# Antibody substitutions at an acidic loop of an ArsR-type helix-turn-helix protein

A loop methionine, flanked on both sides by acidic residues, is the most distinctive feature of this site on an HTH ArsR-type domain-containing protein from Bacteroidota. Nearby strands and helices complete the surface.

Target sequence: MEVEKGKTAKYLREKLGGIPGQAKEQLKEFNQQKKKITEALKEEELTVKQLAEKLEMPSHEVMYYLSSLVKYGQVLVGDIDDMDEYYTYKLNK

Starting antibody Fv: VH: QVQLVQSGAEVKKPGASVKVSCKASGYTDDDYFIHWVRQAPGQGLEWMGRIMFILGLTKYAPRLQDRVTMTRDTSTSTVYMELSSLRSEDTAVYYCARKVDPASYYWGQGTTVTVSS VL: DVVMTQSPLSLPVTLGQPASISCKSSQSLLKSNGKNRLNWFQQRPGQSPRRLIYEASKRGSGVPDRFSGSGSGTDFTLKISRVEAEDVGVYYCMQVRQAPHTFGQGTRLEIK

The two are predicted to dock like this:
């Protein structure tokens, strides 16, 4: 059990509530990290776990960025893996 | 140590609705599903549906899909199951459940809903 | 829907003796990766269910090694090598191969 994995909702609140004078830098970093995810999805549909491994990014960060990408339509939810109860994710073409 | 704590018992009349809450605490990974399962007195288990916590995506059992709604509040780590147009056969204990990892699966304590005229 | 059929529905067992519960599905639960999408749960009197077995044969965390699962495809078995008093309860198989997830009818294990 990884403590960091169980904190996606908390992570979102903390990330967005950062110090006000750094908001532009955090947005730039946010968009850069989202681009890593969309680049990885160009070739295949991937789970959160597969994205985390491929990008060497903690799963809660992957989910943080994915939630934005899904909300704004850049990524679609794909099929479920019944064994692990996870969705795959794919680019919205 | 994930804990799933459910809201208290409810007594309802036919035709009403009930909304049961399930709050996750302890180590929780927000990319999880909460399942709802019910058990009528003396009967077996019936899967009602699931909700993906962080995105709110749902899948309902077809038998119930016209009457069940699952929602979540990410700020409180709480999911809700609402069942409308209640009938006497909806009298049951309602459980939420979650897989934390392949070997670890947790259930809430259950919420008794009694539907009587 | 995938129909799950358990037998027996009532299972009286003498303390210390083995017990065996069968679960059959109306469709194969085997995925192309060789994994079976079947869980076993135990529900002790007055308690929430507890998962014993996942992927047909793997014990959950903290589950005693006297519990074992076997089978593949459509035929599955839960075995208890030596029944103890705390094993009294109802046992359910559950398929998670596809939604809606479905349970067997339950097998009530009793000490005789």
């Amino acid at each position: 059990m990884e403590v960091e994995k169980g904190k996606t909702a908390k992570y979102l609140r903390e990330k967005l509530g950062g110090i006000p004078g750094q908001a532009k830098e955090q947005l730039k970093e946010f968009n850069q990290q989202k681009k890593k995810i969309t680049e990885a999805l160009k070739e295949e549909e991937l789970t959160v776990k597969q994205l985390a491994e491929k990008l060497e990014m903690p799963s809660h960060e992957v989910m943080y960025y994915l939630s934005s990408l899904v909300k704004y339509g850049q990524v679609l939810v794909g099929d479920i893996d019944d064994m692990d109860e996870y969705y795959t994710y794919k680019l919205n073409k | 140590q994930v804990q799933l704590v459910q809201s208290g018992a409810e007594v309802k009349k036919p035709g009403a609705s009930v909304k049961v809450s399930c709050k996750a605490s302890g180590y929780t990974d927000d990319d999880y599903f909460i399942h709802w399962v019910r058990q009528a007195p003396g009967q077996g288990l019936e899967w009602m549906g699931r909700i993906m916590f962080i995105l709110g995506l749902t899948k309902y059992a077809p038998r119930l899909q016209d009457r069940v709604t699952m929602t979540r509040d990410t700020s409180t780590s709480t999911v809700y199951m609402e069942l409308s147009s209640l009938r006497s056969e909806d009298t049951a204990v309602y459980y939420c459940a979650r897989k934390v990892d392949p070997a670890s699966y947790y259930w809430g304590q259950g919420t008794t809903v009694t539907v009587s005229s | 829907d995938v129909v799950m059929t358990q037998s027996p529905l009532s299972l009286p067992v003498t303390l210390g003796q083995p017990a065996s519960i069968s679960c059959k599905s109306s469709q194969s639960l085997l995925k192309s990766n060789g994994k079976n999408r079947l869980n076993w749960f135990q529900q002790r009197p007055g308690q929430s269910p507890r998962r014993l077995i996942y992927e047909a044969s793997k014990r959950g965390s903290g589950v005693p090694d006297r519990f074992s699962g076997s089978g593949s495809g459509t035929d599955f078995t839960l075995k208890i090598s030596r029944v103890e008093a705390e094993d009294v309860g109802v046992y359910y198989c559950m398929q998670v191969r596809q939604a809606p997830h479905t349970f067997g009818q339950g097998t009530r294990l009793e000490i005789k």

Residues are numbered sequentially along each chain, not by an antibody numbering scheme. All structures and binding changes are computed rather than measured, reflecting how a structure prediction model rates each variant's interface.

## Heavy-chain p.Phe33Met

Heavy-chain Phe33, in CDR-H1, rests against target Ile80, Glu85 and Tyr87. With methionine in its place, predicted affinity is essentially unchanged, and the starting design is retained. The pose shifts, and methionine touches target Asp82 and Tyr87. A long nonpolar side chain can apparently stand in for the ring.

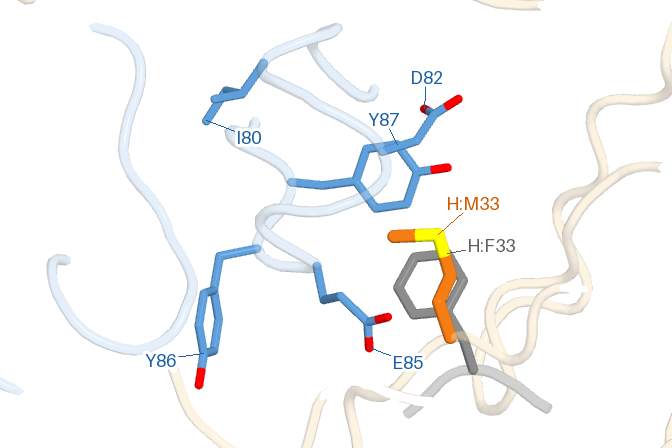
Heavy-chain p.Phe33Met, with the old side chain in gray, the new one in orange, and target Ile80, Asp82, Glu85, Tyr86 and Tyr87 in blue. Each close-up shows one of several predicted models, with close polar atoms joined by dashes; only those that persist from model to model count as bonds in the text.

## Light-chain p.Arg37Tyr

Light-chain Arg37, in CDR-L1, forms a salt bridge with target Asp81. Predicted affinity rises sharply with tyrosine, making this candidate the best design so far. Tyrosine hydrogen-bonds to Asp81 and lies against both it and target Met83. In the shifted pose, heavy-chain Arg50 reaches target Ile80, while light-chain Val96 touches target Asp82 and light-chain His101 hydrogen-bonds to it. Tyrosine probably suits this loop because it offers a hydroxyl to the acid and a ring to the methionine.

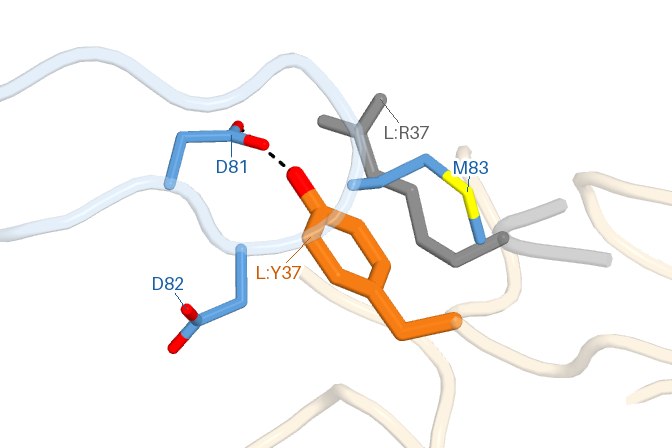
Light-chain p.Arg37Tyr beside target Asp81, Asp82 and Met83.

## Heavy-chain p.Phe33Val

Valine replaces the heavy-chain ring that covers target Ile80, Glu85 and Tyr87. The calculation strongly disfavors this candidate, and it is set aside. Valine keeps the latter two contacts but misses Ile80. As the pose moves, heavy-chain Leu57 leaves target Tyr87 and light-chain Val96 leaves target Asp82. Valine seems too short to span this surface.

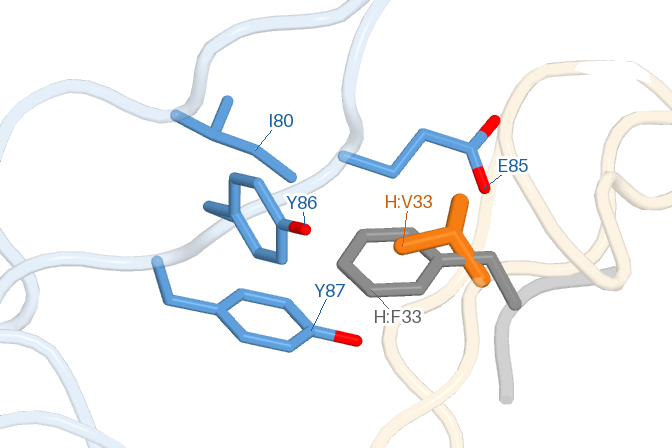
Heavy-chain p.Phe33Val with target Ile80, Glu85, Tyr86 and Tyr87.

## Light-chain p.Val96Phe

In CDR-L3, light-chain Val96 sits against target Asp82 and Met83. Computed binding goes down steeply with phenylalanine, so valine stays. The ring touches the same residues, but light-chain His101 loses its packing against Asp82, and heavy-chain Lys99 loses a hydrogen bond to the target Asp84 backbone. The added bulk may crowd its neighbors around the loop.

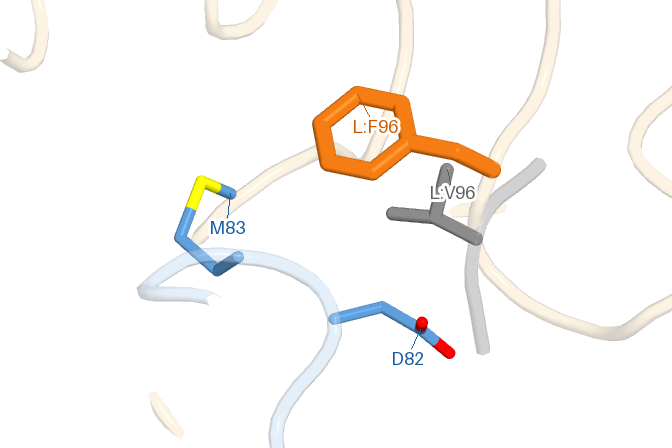
Light-chain p.Val96Phe with target Asp82 and Met83.

## Heavy-chain p.Ile54Leu

Heavy-chain Ile54, in CDR-H2, contacts target Thr8 in the best design so far. Leucine is expected to hurt binding and is not kept. It meets target Met63 instead, while heavy-chain Leu55 trades that residue for target Val70. Heavy-chain Arg50 also loses target Ile80, and heavy-chain Lys99 its hydrogen bond to the target Met83 backbone. Changing the branching without adding size may rearrange contacts at a net cost.

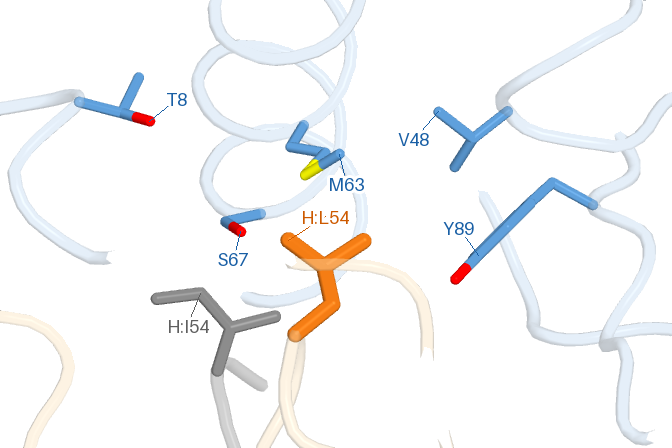
Heavy-chain p.Ile54Leu among target Thr8, Val48, Met63, Ser67 and Tyr89.

## Heavy-chain p.Phe33Val with light-chain p.Val96Ile

This candidate alters heavy-chain Phe33, which touches target Ile80, Glu85 and Tyr87, and light-chain Val96, which touches target Asp82 and Met83. Predicted affinity falls sharply, and neither substitution is retained. The antibody cannot be placed reliably, so no contacts can be read. The heavy-chain substitution is strongly disfavored alone and may be explanation enough; the effect of isoleucine is unresolved.

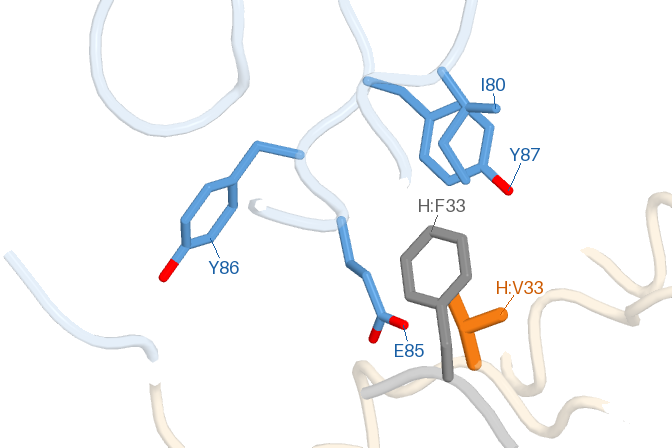
Heavy-chain p.Phe33Val from the paired substitution, with target Ile80, Glu85, Tyr86 and Tyr87.

## Heavy-chain p.Phe33Asn

A small amide replaces the heavy-chain phenylalanine that lies across target Ile80, Glu85 and Tyr87. A large decrease in predicted affinity follows, so phenylalanine remains. Asparagine touches Glu85 and Tyr87 and hydrogen-bonds to the latter, but does not reach Ile80. The shifted pose also separates heavy-chain Arg50 from Ile80, and heavy-chain Leu57 from target Val77 and Tyr87. The hydrogen bond seems a poor exchange for nonpolar reach.

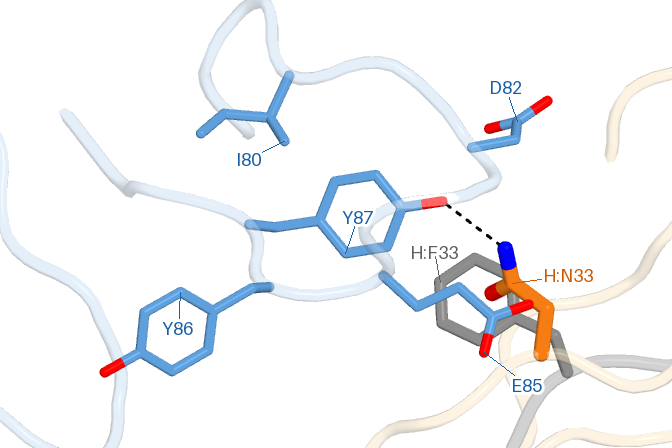
Heavy-chain p.Phe33Asn with target Ile80, Asp82, Glu85, Tyr86 and Tyr87.

## Heavy-chain p.Asp29Met

Heavy-chain Asp29, in CDR-H1, only grazes target Lys5 and Gly6. Methionine is disfavored by the calculation and is dropped. It contacts target His60, and heavy-chain Asp31 gains target Met63, but heavy-chain Arg50 loses target Ile80. The added peripheral contacts may not repay that more central loss.

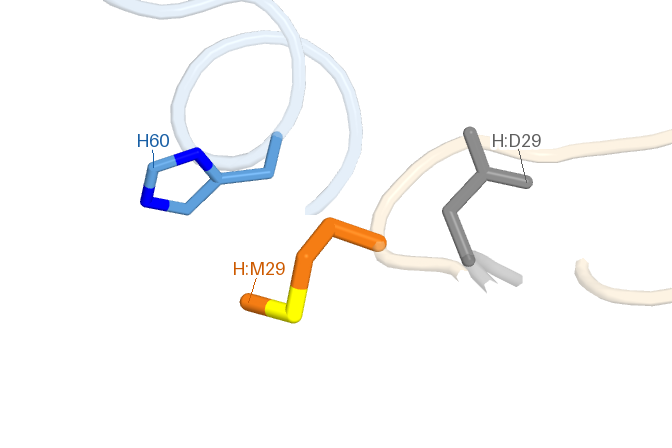
Heavy-chain p.Asp29Met near target His60, with the old binder overlaid on the new pose.

## Heavy-chain p.Asp29Asn with p.His35Phe

Within CDR-H1, Asp29 brushes target Lys5 and Gly6, and His35 hydrogen-bonds to target Glu85. When both are substituted, computed binding goes far down, and the pair is discarded. The prediction yields no dependable arrangement of the complex. Phenylalanine cannot supply histidine's hydrogen bond, which is a plausible cause, but neither substitution is tested alone.

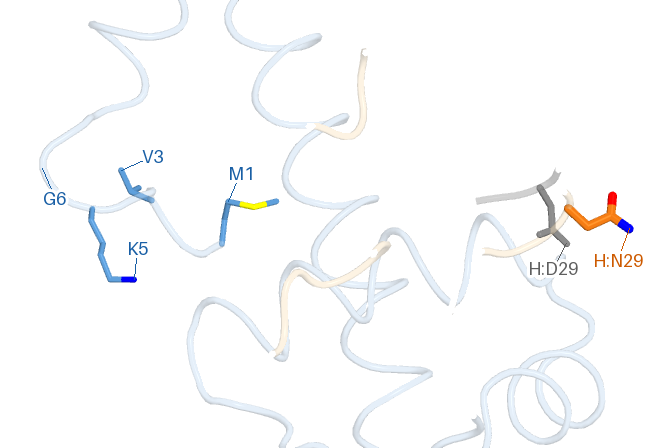
Heavy-chain p.Asp29Asn with target Met1, Val3, Lys5 and Gly6.

## Heavy-chain p.Thr28Phe

Heavy-chain Thr28, also in CDR-H1, makes glancing contact with target Lys5 and Gly6. Predicted affinity decreases with phenylalanine, so threonine is kept. The ring finds no consistent partner, and the pose shifts, costing contacts with target Ile80, Asp82 and Tyr87 elsewhere. The local contacts do not explain that movement.

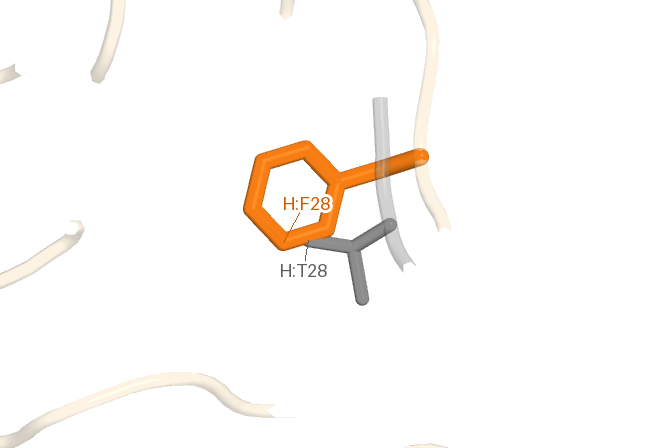
Heavy-chain p.Thr28Phe, with the old binder overlaid on the new pose and no target residue near enough to draw.

## Heavy-chain p.Leu57Asn

Heavy-chain Leu57, in CDR-H2, leans on the target strand residues Val77 and Tyr87. Asparagine is expected to hurt binding greatly and is not carried forward. It merely skims target Ile80. The antibody shifts and gains some contacts, but heavy-chain Leu55 leaves target Met63 and Ser67, and heavy-chain Arg50 leaves Ile80. A polar amide is probably ill matched to this hydrophobic patch.

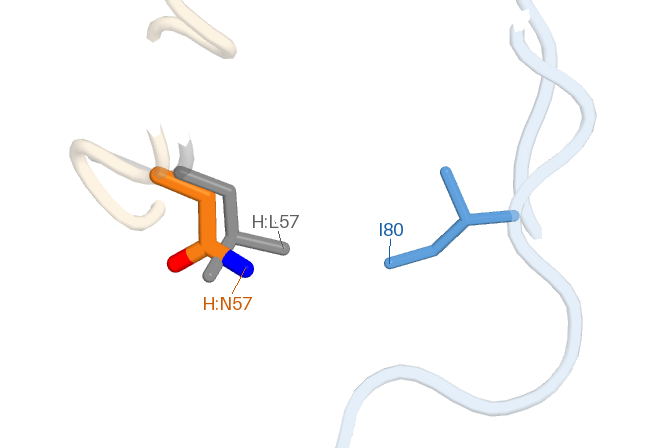
Heavy-chain p.Leu57Asn near target Ile80, with the old binder overlaid on the new pose.

## Heavy-chain p.Met52Tyr with p.Lys99Leu

Heavy-chain Met52, in CDR-H2, touches target Tyr87. Heavy-chain Lys99, in CDR-H3, lies along target Asp84 and Glu85 and hydrogen-bonds to the backbone of target Met83 and Asp84. The pair of substitutions is favored by the calculation, giving a new best design so far.

Tyrosine keeps the Tyr87 contact, and leucine keeps lysine's packing without its hydrogen bonds. Heavy-chain His35 gains packing against Glu85, and light-chain Lys35 takes over from light-chain Lys31 in a salt bridge with target Asp81. A closer nonpolar fit may be responsible, although neither substitution can be credited separately.

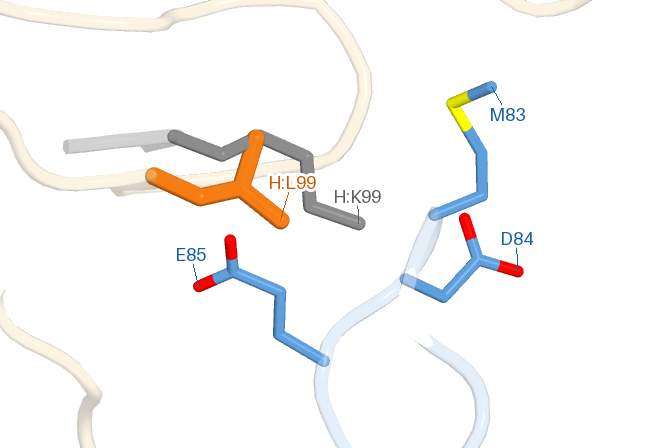
Heavy-chain p.Lys99Leu beside target Met83, Asp84 and Glu85.

## Heavy-chain p.Ile54Phe

Heavy-chain Ile54 now touches only target Met63. Computed binding goes up with phenylalanine, which is carried forward. The ring spans target Met63, Leu66 and Ser67 on a helix and Tyr89 on a strand. Heavy-chain Leu55 cedes Met63 and Ser67, while heavy-chain Phe33 gains target Tyr86. The larger, flat side chain appears to bridge helix and strand in a way that isoleucine and leucine do not.

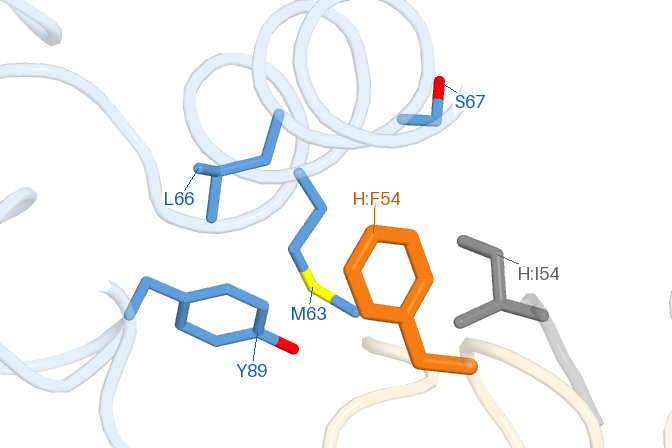
Heavy-chain p.Ile54Phe with target Met63, Leu66, Ser67 and Tyr89.

## Heavy-chain p.Leu57Trp

Tryptophan replaces the heavy-chain leucine that contacts target Val77 and Tyr87. Predicted affinity falls, and leucine stays. The indole keeps Val77 and reaches target Val70, but loses Tyr87. Together with the asparagine candidate, this suggests that the position needs a nonpolar side chain of moderate size.

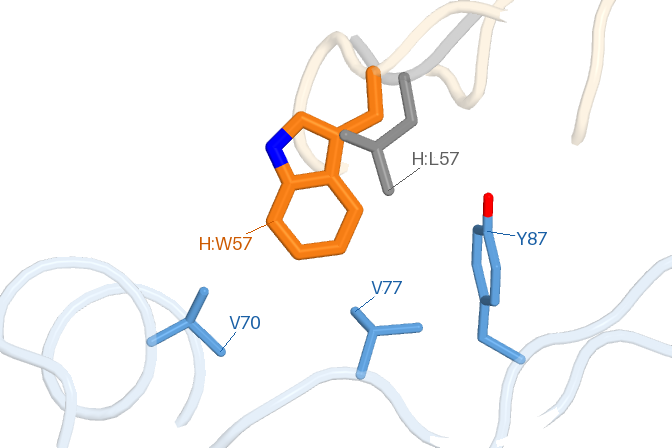
Heavy-chain p.Leu57Trp with target Val70, Val77 and Tyr87.

## Light-chain p.His101Ile

Light-chain His101, in CDR-L3, rests against target Asp82. Isoleucine leaves computed binding about level and is not adopted. It makes the same contact, and the backbone of heavy-chain Leu99 gains a hydrogen bond to target Glu85. Histidine's polarity seems dispensable in this setting.

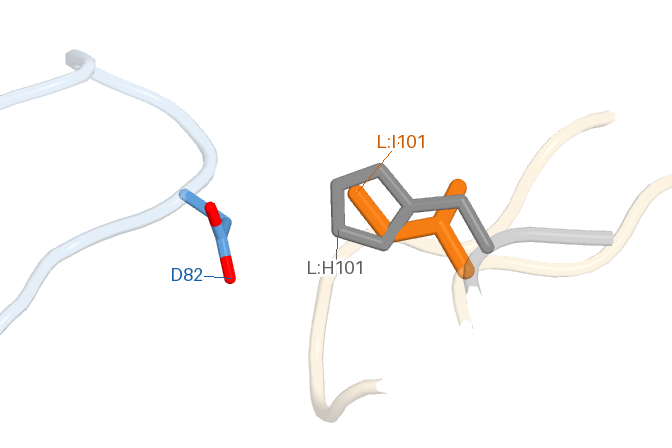
Light-chain p.His101Ile beside target Asp82.

## The resulting design and the target's preferences

The best design overall carries light-chain p.Arg37Tyr and heavy-chain p.Met52Tyr, p.Ile54Phe and p.Lys99Leu. Its predicted affinity is far above that of the starting Fv, and its interface is modelled with confidence.

Final antibody Fv: VH: QVQLVQSGAEVKKPGASVKVSCKASGYTDDDYFIHWVRQAPGQGLEWMGRIYFFLGLTKYAPRLQDRVTMTRDTSTSTVYMELSSLRSEDTAVYYCARLVDPASYYWGQGTTVTVSS VL: DVVMTQSPLSLPVTLGQPASISCKSSQSLLKSNGKNYLNWFQQRPGQSPRRLIYEASKRGSGVPDRFSGSGSGTDFTLKISRVEAEDVGVYYCMQVRQAPHTFGQGTRLEIK

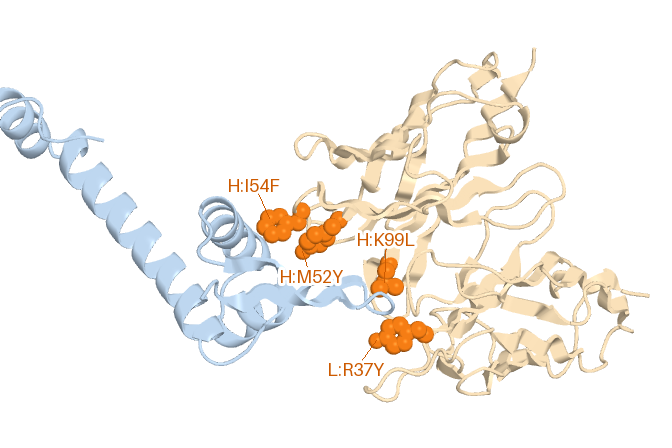
The final complex, with the target in pale blue, the binder in pale orange, and side chains that differ from the start as orange spheres.

At the target's acidic loop, the predictions favor packing combined with well-placed polar groups. Light-chain Tyr37 serves both target Asp81 and Met83 and is strongly preferred to arginine. Light-chain position 96 suits a compact valine, whereas position 101 accepts histidine or isoleucine. Heavy-chain His35 hydrogen-bonds to target Glu85, and heavy-chain Arg50 and light-chain Lys35 form salt bridges with target Asp82 and Asp84, respectively.

Across the strands and helix, the predictions favor hydrophobic heavy-chain residues of matching size: phenylalanine at 33 (or methionine, tested only in the starting design), phenylalanine at 54 and leucine at 57. Heavy-chain Tyr52 and Leu99 are supported as a pair. The calculations argue against short or polar residues at heavy-chain 33, asparagine or tryptophan at heavy-chain 57, a bulky ring at light-chain 96, and large hydrophobic residues at the peripheral heavy-chain positions 28 and 29.